Mutating an antibody Fv against a gammaproteobacterial sugar metabolism transcriptional regulator

Target sequence: MSILMELRNYLAERKRASLKDLATHFDTTDDAMRGMLEKWEQKGKVSRCAQPDCGGCTIGCAAGPGEIYEWVER

Starting Fv, with each chain numbered sequentially: VH: QVQLVQSGAEVKKPGSSVKVSCKVSGGIFYDFIANWVRQAPGQGLEWMGRILSVLGIINYAQKFQGRVTITADESTSTAYMELSSLRSEDTAVYYCARRDFELNREIWGQGTMVTVSS VL: DIQMTQSPSSLSASVGDRVTITCQASQDVGNELNWYQHKPGKAPNLLISDANKLQTGVPSRFSGSGSGTHFTFTISSLQPEDIATYYCQHRDNGKSLTFGQGTKLEIK

In silico complex, binder last:
Amino acid sequence: MSILMELRNYLAERKRASLKDLATHFDTTDDAMRGMLEKWEQKGKVSRCAQPDCGGCTIGCAAGPGEIYEWVER
Amino acid sequence: QVQLVQSGAEVKKPGSSVKVSCKVSGGIFYDFIANWVRQAPGQGLEWMGRILSVLGIINYAQKFQGRVTITADESTSTAYMELSSLRSEDTAVYYCARRDFELNREIWGQGTMVTVSS
Amino acid sequence: DIQMTQSPSSLSASVGDRVTITCQASQDVGNELNWYQHKPGKAPNLLISDANKLQTGVPSRFSGSGSGTHFTFTISSLQPEDIATYYCQHRDNGKSLTFGQGTKLEIK
Repeated sequence: MSILMELRNYLAERKRASLKDLATHFDTTDDAMRGMLEKWEQKGKVSRCAQPDCGGCTIGCAAGPGEIYEWVER
Repeated sequence: QVQLVQSGAEVKKPGSSVKVSCKVSGGIFYDFIANWVRQAPGQGLEWMGRILSVLGIINYAQKFQGRVTITADESTSTAYMELSSLRSEDTAVYYCARRDFELNREIWGQGTMVTVSS
Repeated sequence: DIQMTQSPSSLSASVGDRVTITCQASQDVGNELNWYQHKPGKAPNLLISDANKLQTGVPSRFSGSGSGTHFTFTISSLQPEDIATYYCQHRDNGKSLTFGQGTKLEIK
């Protein structure tokens, strides 16, 4: 299974994750992970949480871990 | 089952180059994430470099910078490691490896013995 | 580059003994330290990831602990099949890997 497919499946299961947690899990840099996530964003399968909130993107509401990515349900 | 199948043993002369292949085999296709590790006789494990082919990102260990080239061929699901300007101390078993993040396992090739002698 | 120093370089122990191997990193590596088993004629085998995460199929007698610069690998009850060289390895995510020099484990 490709790392792109592993990333997709990981987010489909977890629904959302921070960029830092994804990069650590997949043994890569934040920039490389952002590049891979952009490929799934372009296909409409993953979205960057534009404004993390306590309802949808609860991780780090006050001192967030940075970028949050979410699985797009269809 | 997914396997990493490496090319066969090689005997090389000092000053030449060797290119070791690492082919993904099994029912699942992989992009080319490969770490290359070697072990010389009587020595420990030594990381040589890594490729993330989906983004064209390659990292080399400082010791091998300038002598090692890591590439991938998506059409054949094969990664390559080429080491140039061979010396006798480059005699080693060379491995490729990839982490399976879904199964929480690491997949290693069987190793390729490279002997450098005149 | 970060240096990984293992202690001891070799050791002998009896079946059933508790075996402990340590790994010292030259810089703070957080939890990003792995333990490998390497038997002659075989590929290295990842036993423990991220300091303490036991890999699938690895017996529970193997464990790891530590963070920062000091890490410990333990075999709670040594078995004959545990004869191998053991390596700690630091993973600088997406950049590099560094192995310790190894610890050769023998059965008395």

All structures and outcomes here came from computational prediction, and none from an assay.

Round 1. Heavy F29->D/heavy E102->S/light L97->R. Heavy F29 had grazed target M1 and S2, heavy E102 had rested on M1 and hydrogen-bonded to E6 through its backbone, and light L97 had no stable contact. The variant was predicted to bind more strongly than the starting design and became the parent. Light R97 formed a salt bridge with target D27, heavy S102 kept the backbone bond, and heavy D29 remained peripheral. Adding positive charge at target D27 and removing negative charge beside E6 may both have helped.

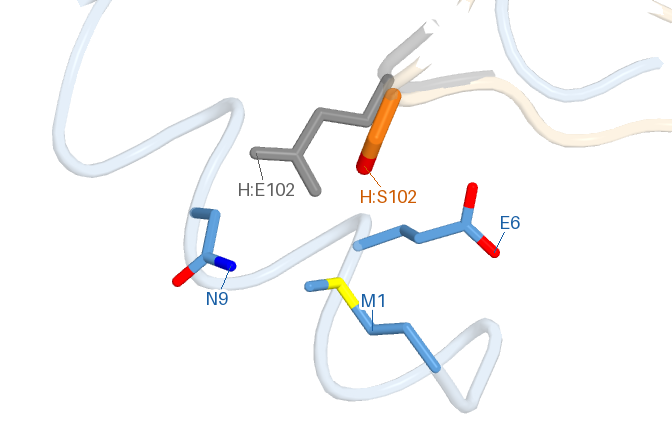
Heavy E102->S near target M1, E6 and N9, with the old side chain gray, the new one orange and target residues blue. Each close-up shows one of several predicted models, with close polar atoms joined by dashes; only those that persist from model to model count as bonds in the text.

Round 2. Heavy R50->I/heavy F101->L. Heavy R50 had bonded to the backbone of target D27, while heavy F101, in CDR-H3, lay against E6, H25 and F26. With the parent as the baseline, predicted affinity fell sharply. No reliable bound arrangement emerged, so the contacts could not explain the loss.

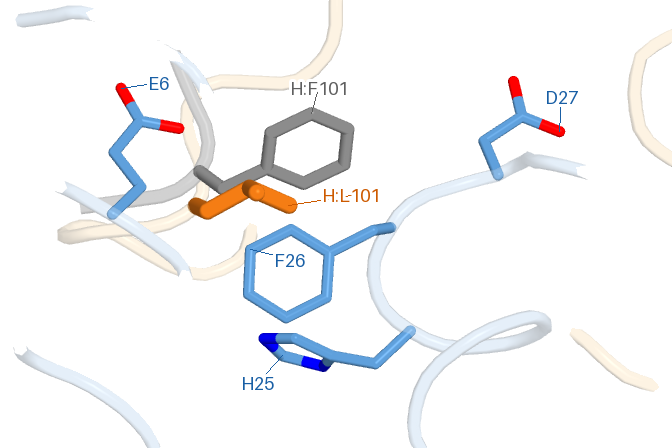
Heavy F101->L with target E6, H25, F26 and D27.

Round 3. Heavy D100->I/light E32->L. Heavy D100 had sat close to the like-charged target E6, and light E32 had made no lasting contact. The pair seemed to help predicted binding and was carried forward. Heavy I100 only brushed target E6, heavy S102 gained another hydrogen bond to it, and light L32 packed against target T24. Relief of charge repulsion and the new packing were both plausible causes.

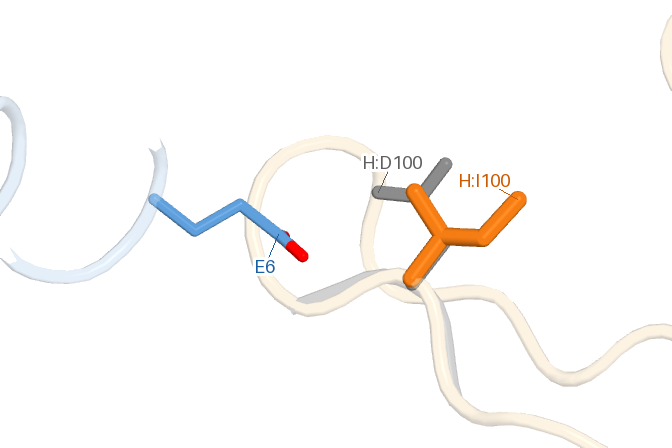
Heavy D100->I beside target E6.

Round 4. Heavy I33->L/light G94->Y. Heavy I33 had packed against target I3, and the backbone of light G94 had hydrogen-bonded to D27. The variant was expected to bind far more weakly than the parent. Heavy L33 hardly reached target I3, and light Y94 lay on T28 and T29 without the D27 bonds. Glycine may have allowed a close backbone approach that a side chain prevented.

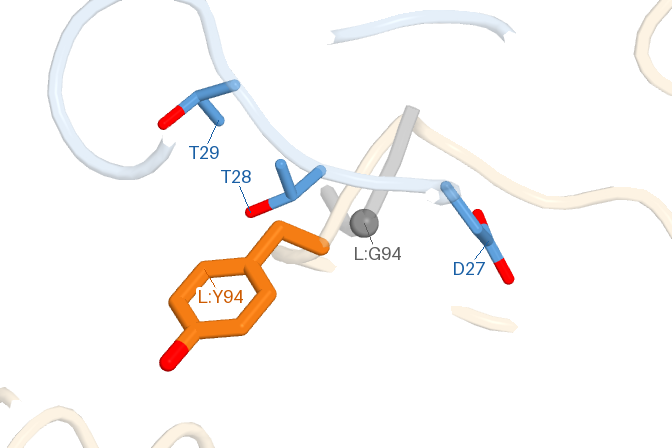
Light G94->Y with target D27, T28 and T29.

Round 5. Heavy I33->R/heavy I100->F/light N93->A. Heavy I33 had contacted target I3, heavy I100 had grazed E6, and light N93 had hydrogen-bonded to T24, D27 and T29. Against the parent, these mutations greatly lowered computed affinity. Heavy R33 formed a salt bridge with target E6, but heavy F100 made no stable contact, light A93 kept only glancing ones, and heavy D31 lost its backbone bond to target I3. The new charge pair apparently could not offset the disruption.

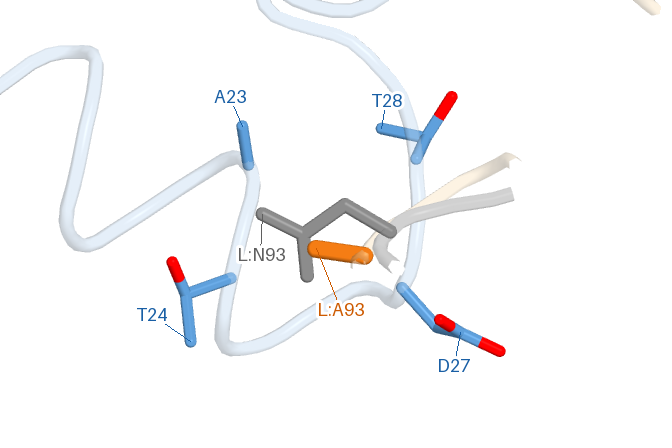
Light N93->A with target A23, T24, D27 and T28.

Round 6. Heavy D29->N/heavy R50->D/heavy F101->Y. Heavy D29 had skimmed target M1 and S2, heavy R50 had bonded to T28, and heavy F101 had packed against I3, E6, H25 and F26. The set appeared to hurt predicted binding badly. Heavy Y101 kept that packing and added a bond to the backbone of target F26, and heavy N29 bonded to target M1, but heavy D50 lost contact. Replacing arginine with an acid near target D27 was a likely cause, though the tyrosine hydroxyl could also have carried a cost.

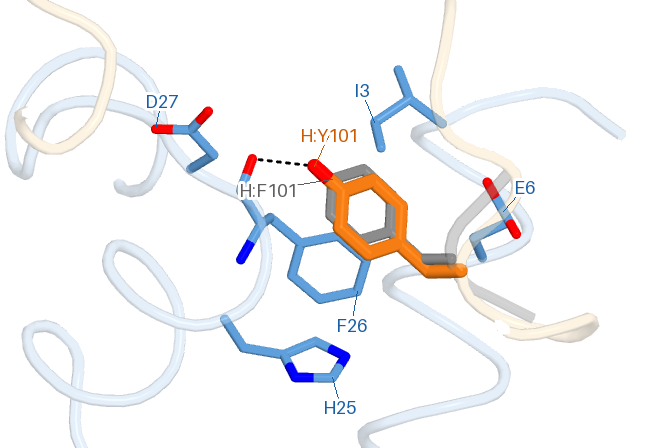
Heavy F101->Y with target I3, E6, H25, F26 and D27.

Round 7. Heavy R99->H/light R97->H. Heavy R99 had only grazed target E6, while light R97 had paired with D27. Binding was predicted to be on par with the parent, which was retained. Heavy H99 stayed marginal, and light H97 hydrogen-bonded to target D27, suggesting that a polar partner could stand in for the salt bridge.

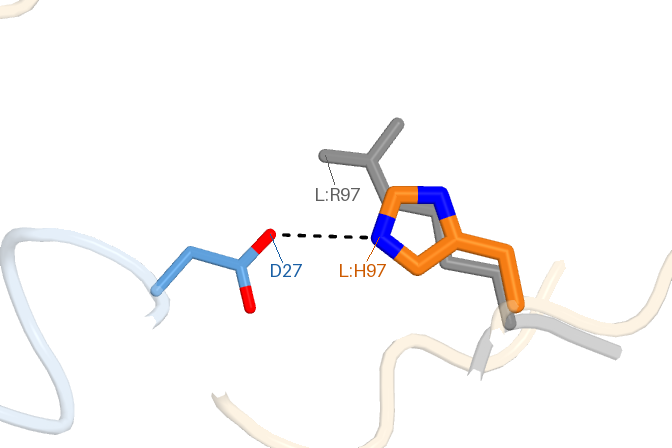
Light R97->H beside target D27.

Round 8. Heavy I33->M/heavy I100->L/heavy F101->P. Heavy I33 and F101 had both packed against target I3, with heavy F101 also bonding to E6 and heavy I100 skimming it. Relative to the parent, modelled affinity dropped steeply. Heavy M33 and L100 kept similar contacts, but heavy P101 touched only target H25 and F26. Proline lacks a backbone NH, which probably explained the lost bond to target E6.

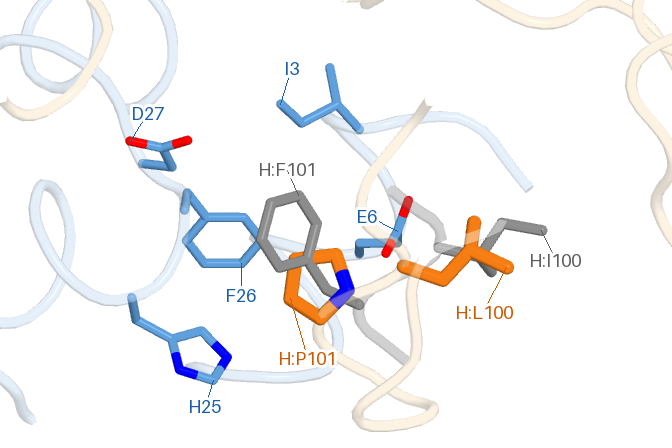
Heavy F101->P/heavy I100->L with target I3, E6, H25, F26 and D27.

Round 9. Heavy L55->S/heavy F101->L. Heavy L55, in CDR-H2, had covered target A32, G35 and M36 on a helix, and heavy F101 had spanned I3, E6, H25 and F26. The pair seemed to hurt computed binding. Heavy S55 lost contact, and heavy L101 kept its backbone bond but packed only against target H25 and F26. Both smaller side chains probably buried less nonpolar surface.

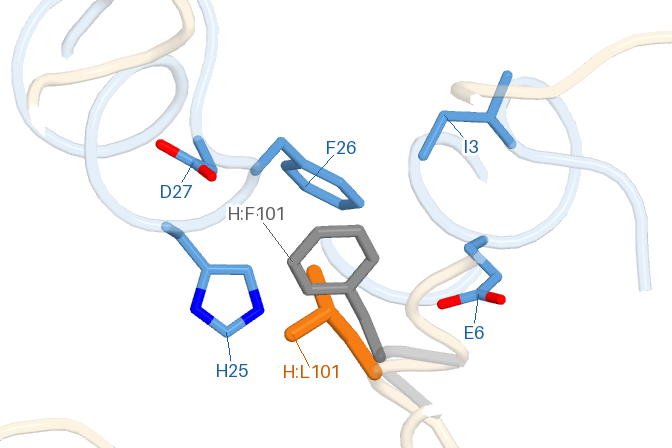
Heavy F101->L with target I3, E6, H25, F26 and D27.

Round 10. Heavy F101->M/heavy S102->A/light N93->T. Heavy F101 and S102 had both hydrogen-bonded to target E6, and light N93 to T24, D27 and T29. The variant was predicted to bind much more weakly than the parent. Heavy M101 lost its backbone bond and its contact with target I3, heavy A102 kept only its backbone bond, and light T93 packed against target T24 and D27 without bonding. A looser hold on target E6 likely contributed.

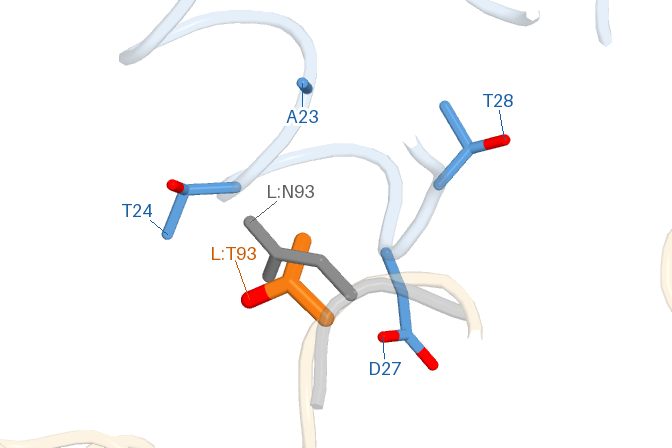
Light N93->T with target A23, T24, D27 and T28.

Round 11. Heavy I28->W/heavy R98->M/light G94->T. Heavy I28 had no stable contact, heavy R98 had brushed target M1, and light G94 had bonded to D27. With the parent as the baseline, predicted affinity decreased. Heavy W28 packed against target M1, S2 and E6, but heavy M98 lost contact and light T94 merely grazed target T29. As in round 4, replacing the glycine coincided with loss of its bonds to target D27, which may have outweighed the new packing.

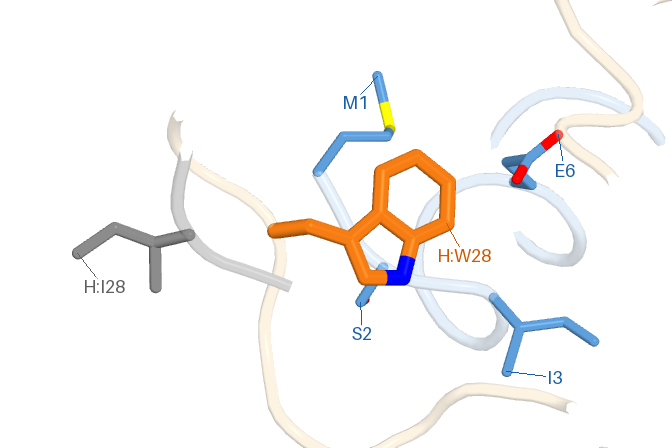
Heavy I28->W with target M1, S2, I3 and E6.

Round 12. Heavy D31->N/heavy I100->L/heavy S102->T. Heavy D31 had lain along target S2, I3 and L4 with a backbone bond to I3, heavy I100 had grazed E6, and heavy S102 had bonded to E6. The set seemed not to matter for predicted binding, and the parent stayed. Heavy N31 kept the backbone bond, heavy L100 remained marginal, and heavy T102 kept both bonds to target E6. These conservative swaps apparently preserved the useful chemistry.

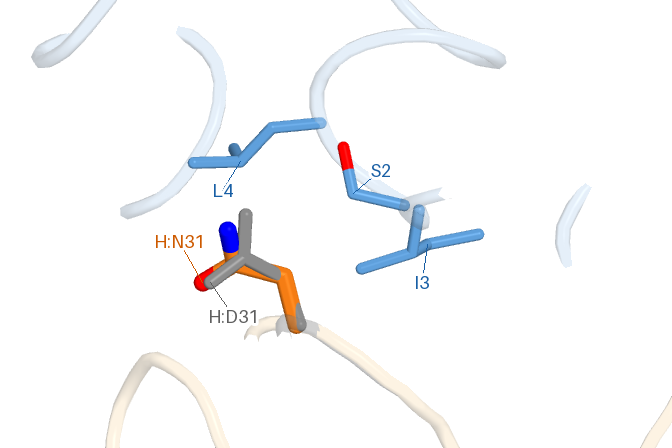
Heavy D31->N with target S2, I3 and L4.

Round 13. Heavy R98->Q/heavy F101->I/light N93->K. Heavy R98 had skimmed target M1, heavy F101 had packed against I3, E6, H25 and F26, and light N93 had bonded to T24, D27 and T29. The variant was expected to bind more weakly than the parent. Heavy Q98 stayed peripheral, and light K93 traded the bond to target T24 for a salt bridge with D30. Heavy I101, like leucine in round 9, no longer packed against target I3 or E6, a plausible source of the loss.

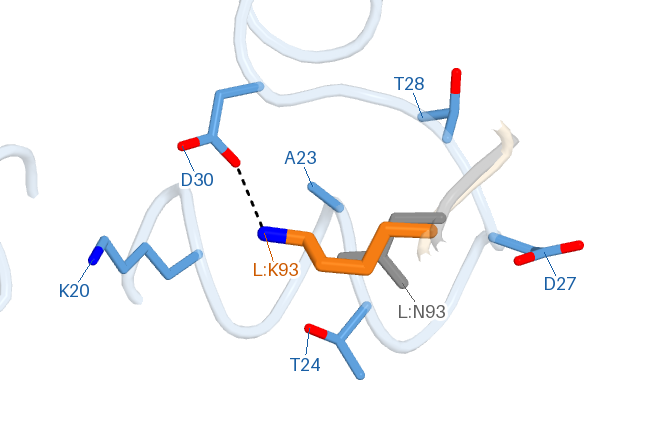
Light N93->K with target K20, A23, T24, D27, T28 and D30.

Round 14. Heavy L52->H/heavy L55->G. Heavy L52 had rested on target M36, and heavy L55 on A32, G35 and M36. Compared with the parent, the pair lowered modelled affinity. Heavy H52 gained a hydrogen bond to target T28 and broader packing, but heavy G55 lost contact. Together with round 9, this suggested that the target helix favored a sizeable hydrophobic partner at heavy 55.

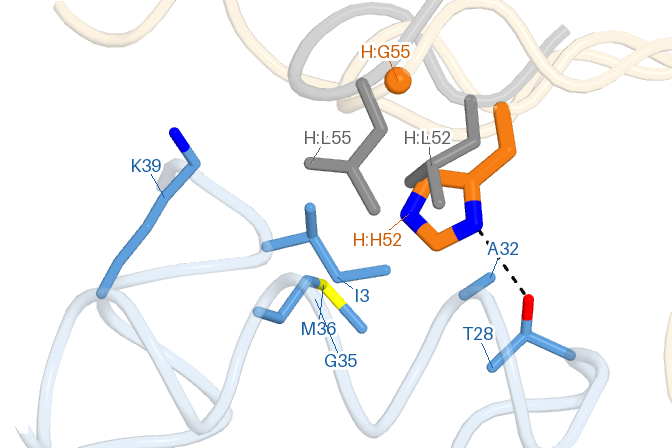
Heavy L52->H/heavy L55->G with target I3, T28, A32, G35, M36 and K39.

Round 15. Heavy I58->T/light N93->P. Heavy I58 had made no lasting contact, while light N93 had hydrogen-bonded to target T24, D27 and T29. The pair appeared to help predicted binding and became the parent. Heavy T58 stayed out of contact, and light P93 packed against target T24 and D27 without those bonds. Heavy R50 switched from target T28 to the D27 backbone, and heavy D29 bonded to target M1. The contacts did not clearly explain the gain, although proline may have stiffened CDR-L3 in a suitable shape.

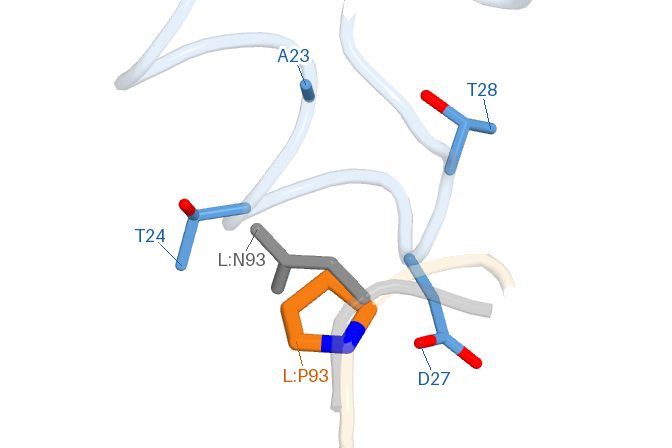
Light N93->P with target A23, T24, D27 and T28.

Round 16. Heavy F101->L/light L32->N/light P93->T. Heavy F101 had packed against target I3, E6, H25 and F26, light L32 had grazed T24, and light P93 had rested on T24 and D27. The variant was predicted to bind far more weakly than the parent. It could not be placed reliably on the target, leaving no contacts to interpret.

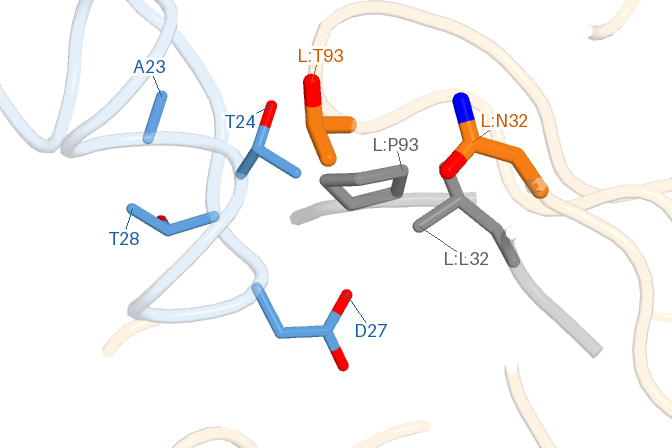
Light P93->T/light L32->N with target A23, T24, D27 and T28.

The best design came from round 15 and carried heavy F29->D/I58->T/D100->I/E102->S and light E32->L/N93->P/L97->R. Its interface was modelled confidently, and it was predicted to bind far better than the start.

Final Fv: VH: QVQLVQSGAEVKKPGSSVKVSCKVSGGIDYDFIANWVRQAPGQGLEWMGRILSVLGITNYAQKFQGRVTITADESTSTAYMELSSLRSEDTAVYYCARRIFSLNREIWGQGTMVTVSS VL: DIQMTQSPSSLSASVGDRVTITCQASQDVGNLLNWYQHKPGKAPNLLISDANKLQTGVPSRFSGSGSGTHFTFTISSLQPEDIATYYCQHRDPGKSRTFGQGTKLEIK

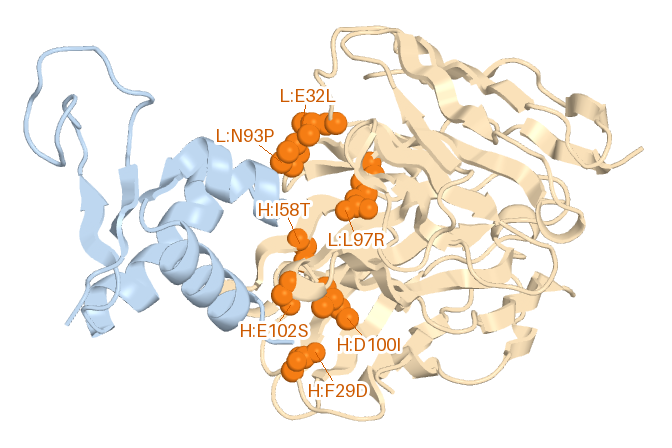
The final complex, with the target pale blue, the binder pale orange and side chains that differ from the start as orange spheres.

No mutation was tested alone, so the preferences were inferred from combinations. Around target E6, the predictions favored uncharged residues over acids: isoleucine or leucine at heavy 100 and serine or threonine at heavy 102. They favored phenylalanine at heavy 101, spanning target I3, E6, H25 and F26, since every variant replacing it fared worse. Along the target's N-terminus, they favored aspartate or asparagine at heavy 31 and isoleucine at heavy 33.

At target D27, the predictions favored basic or hydrogen-bonding partners: heavy R50, light R91 (never varied) and arginine or histidine at light 97, supported by light P93 and the backbone of light G94. On the target helix from A32 to K39, they favored hydrophobic cover from heavy L55, alongside heavy L52, V54 and I57. They argued against acids facing target E6 or D27, shrinking heavy 55, adding a side chain at light 94, and giving up these contacts for new ones elsewhere.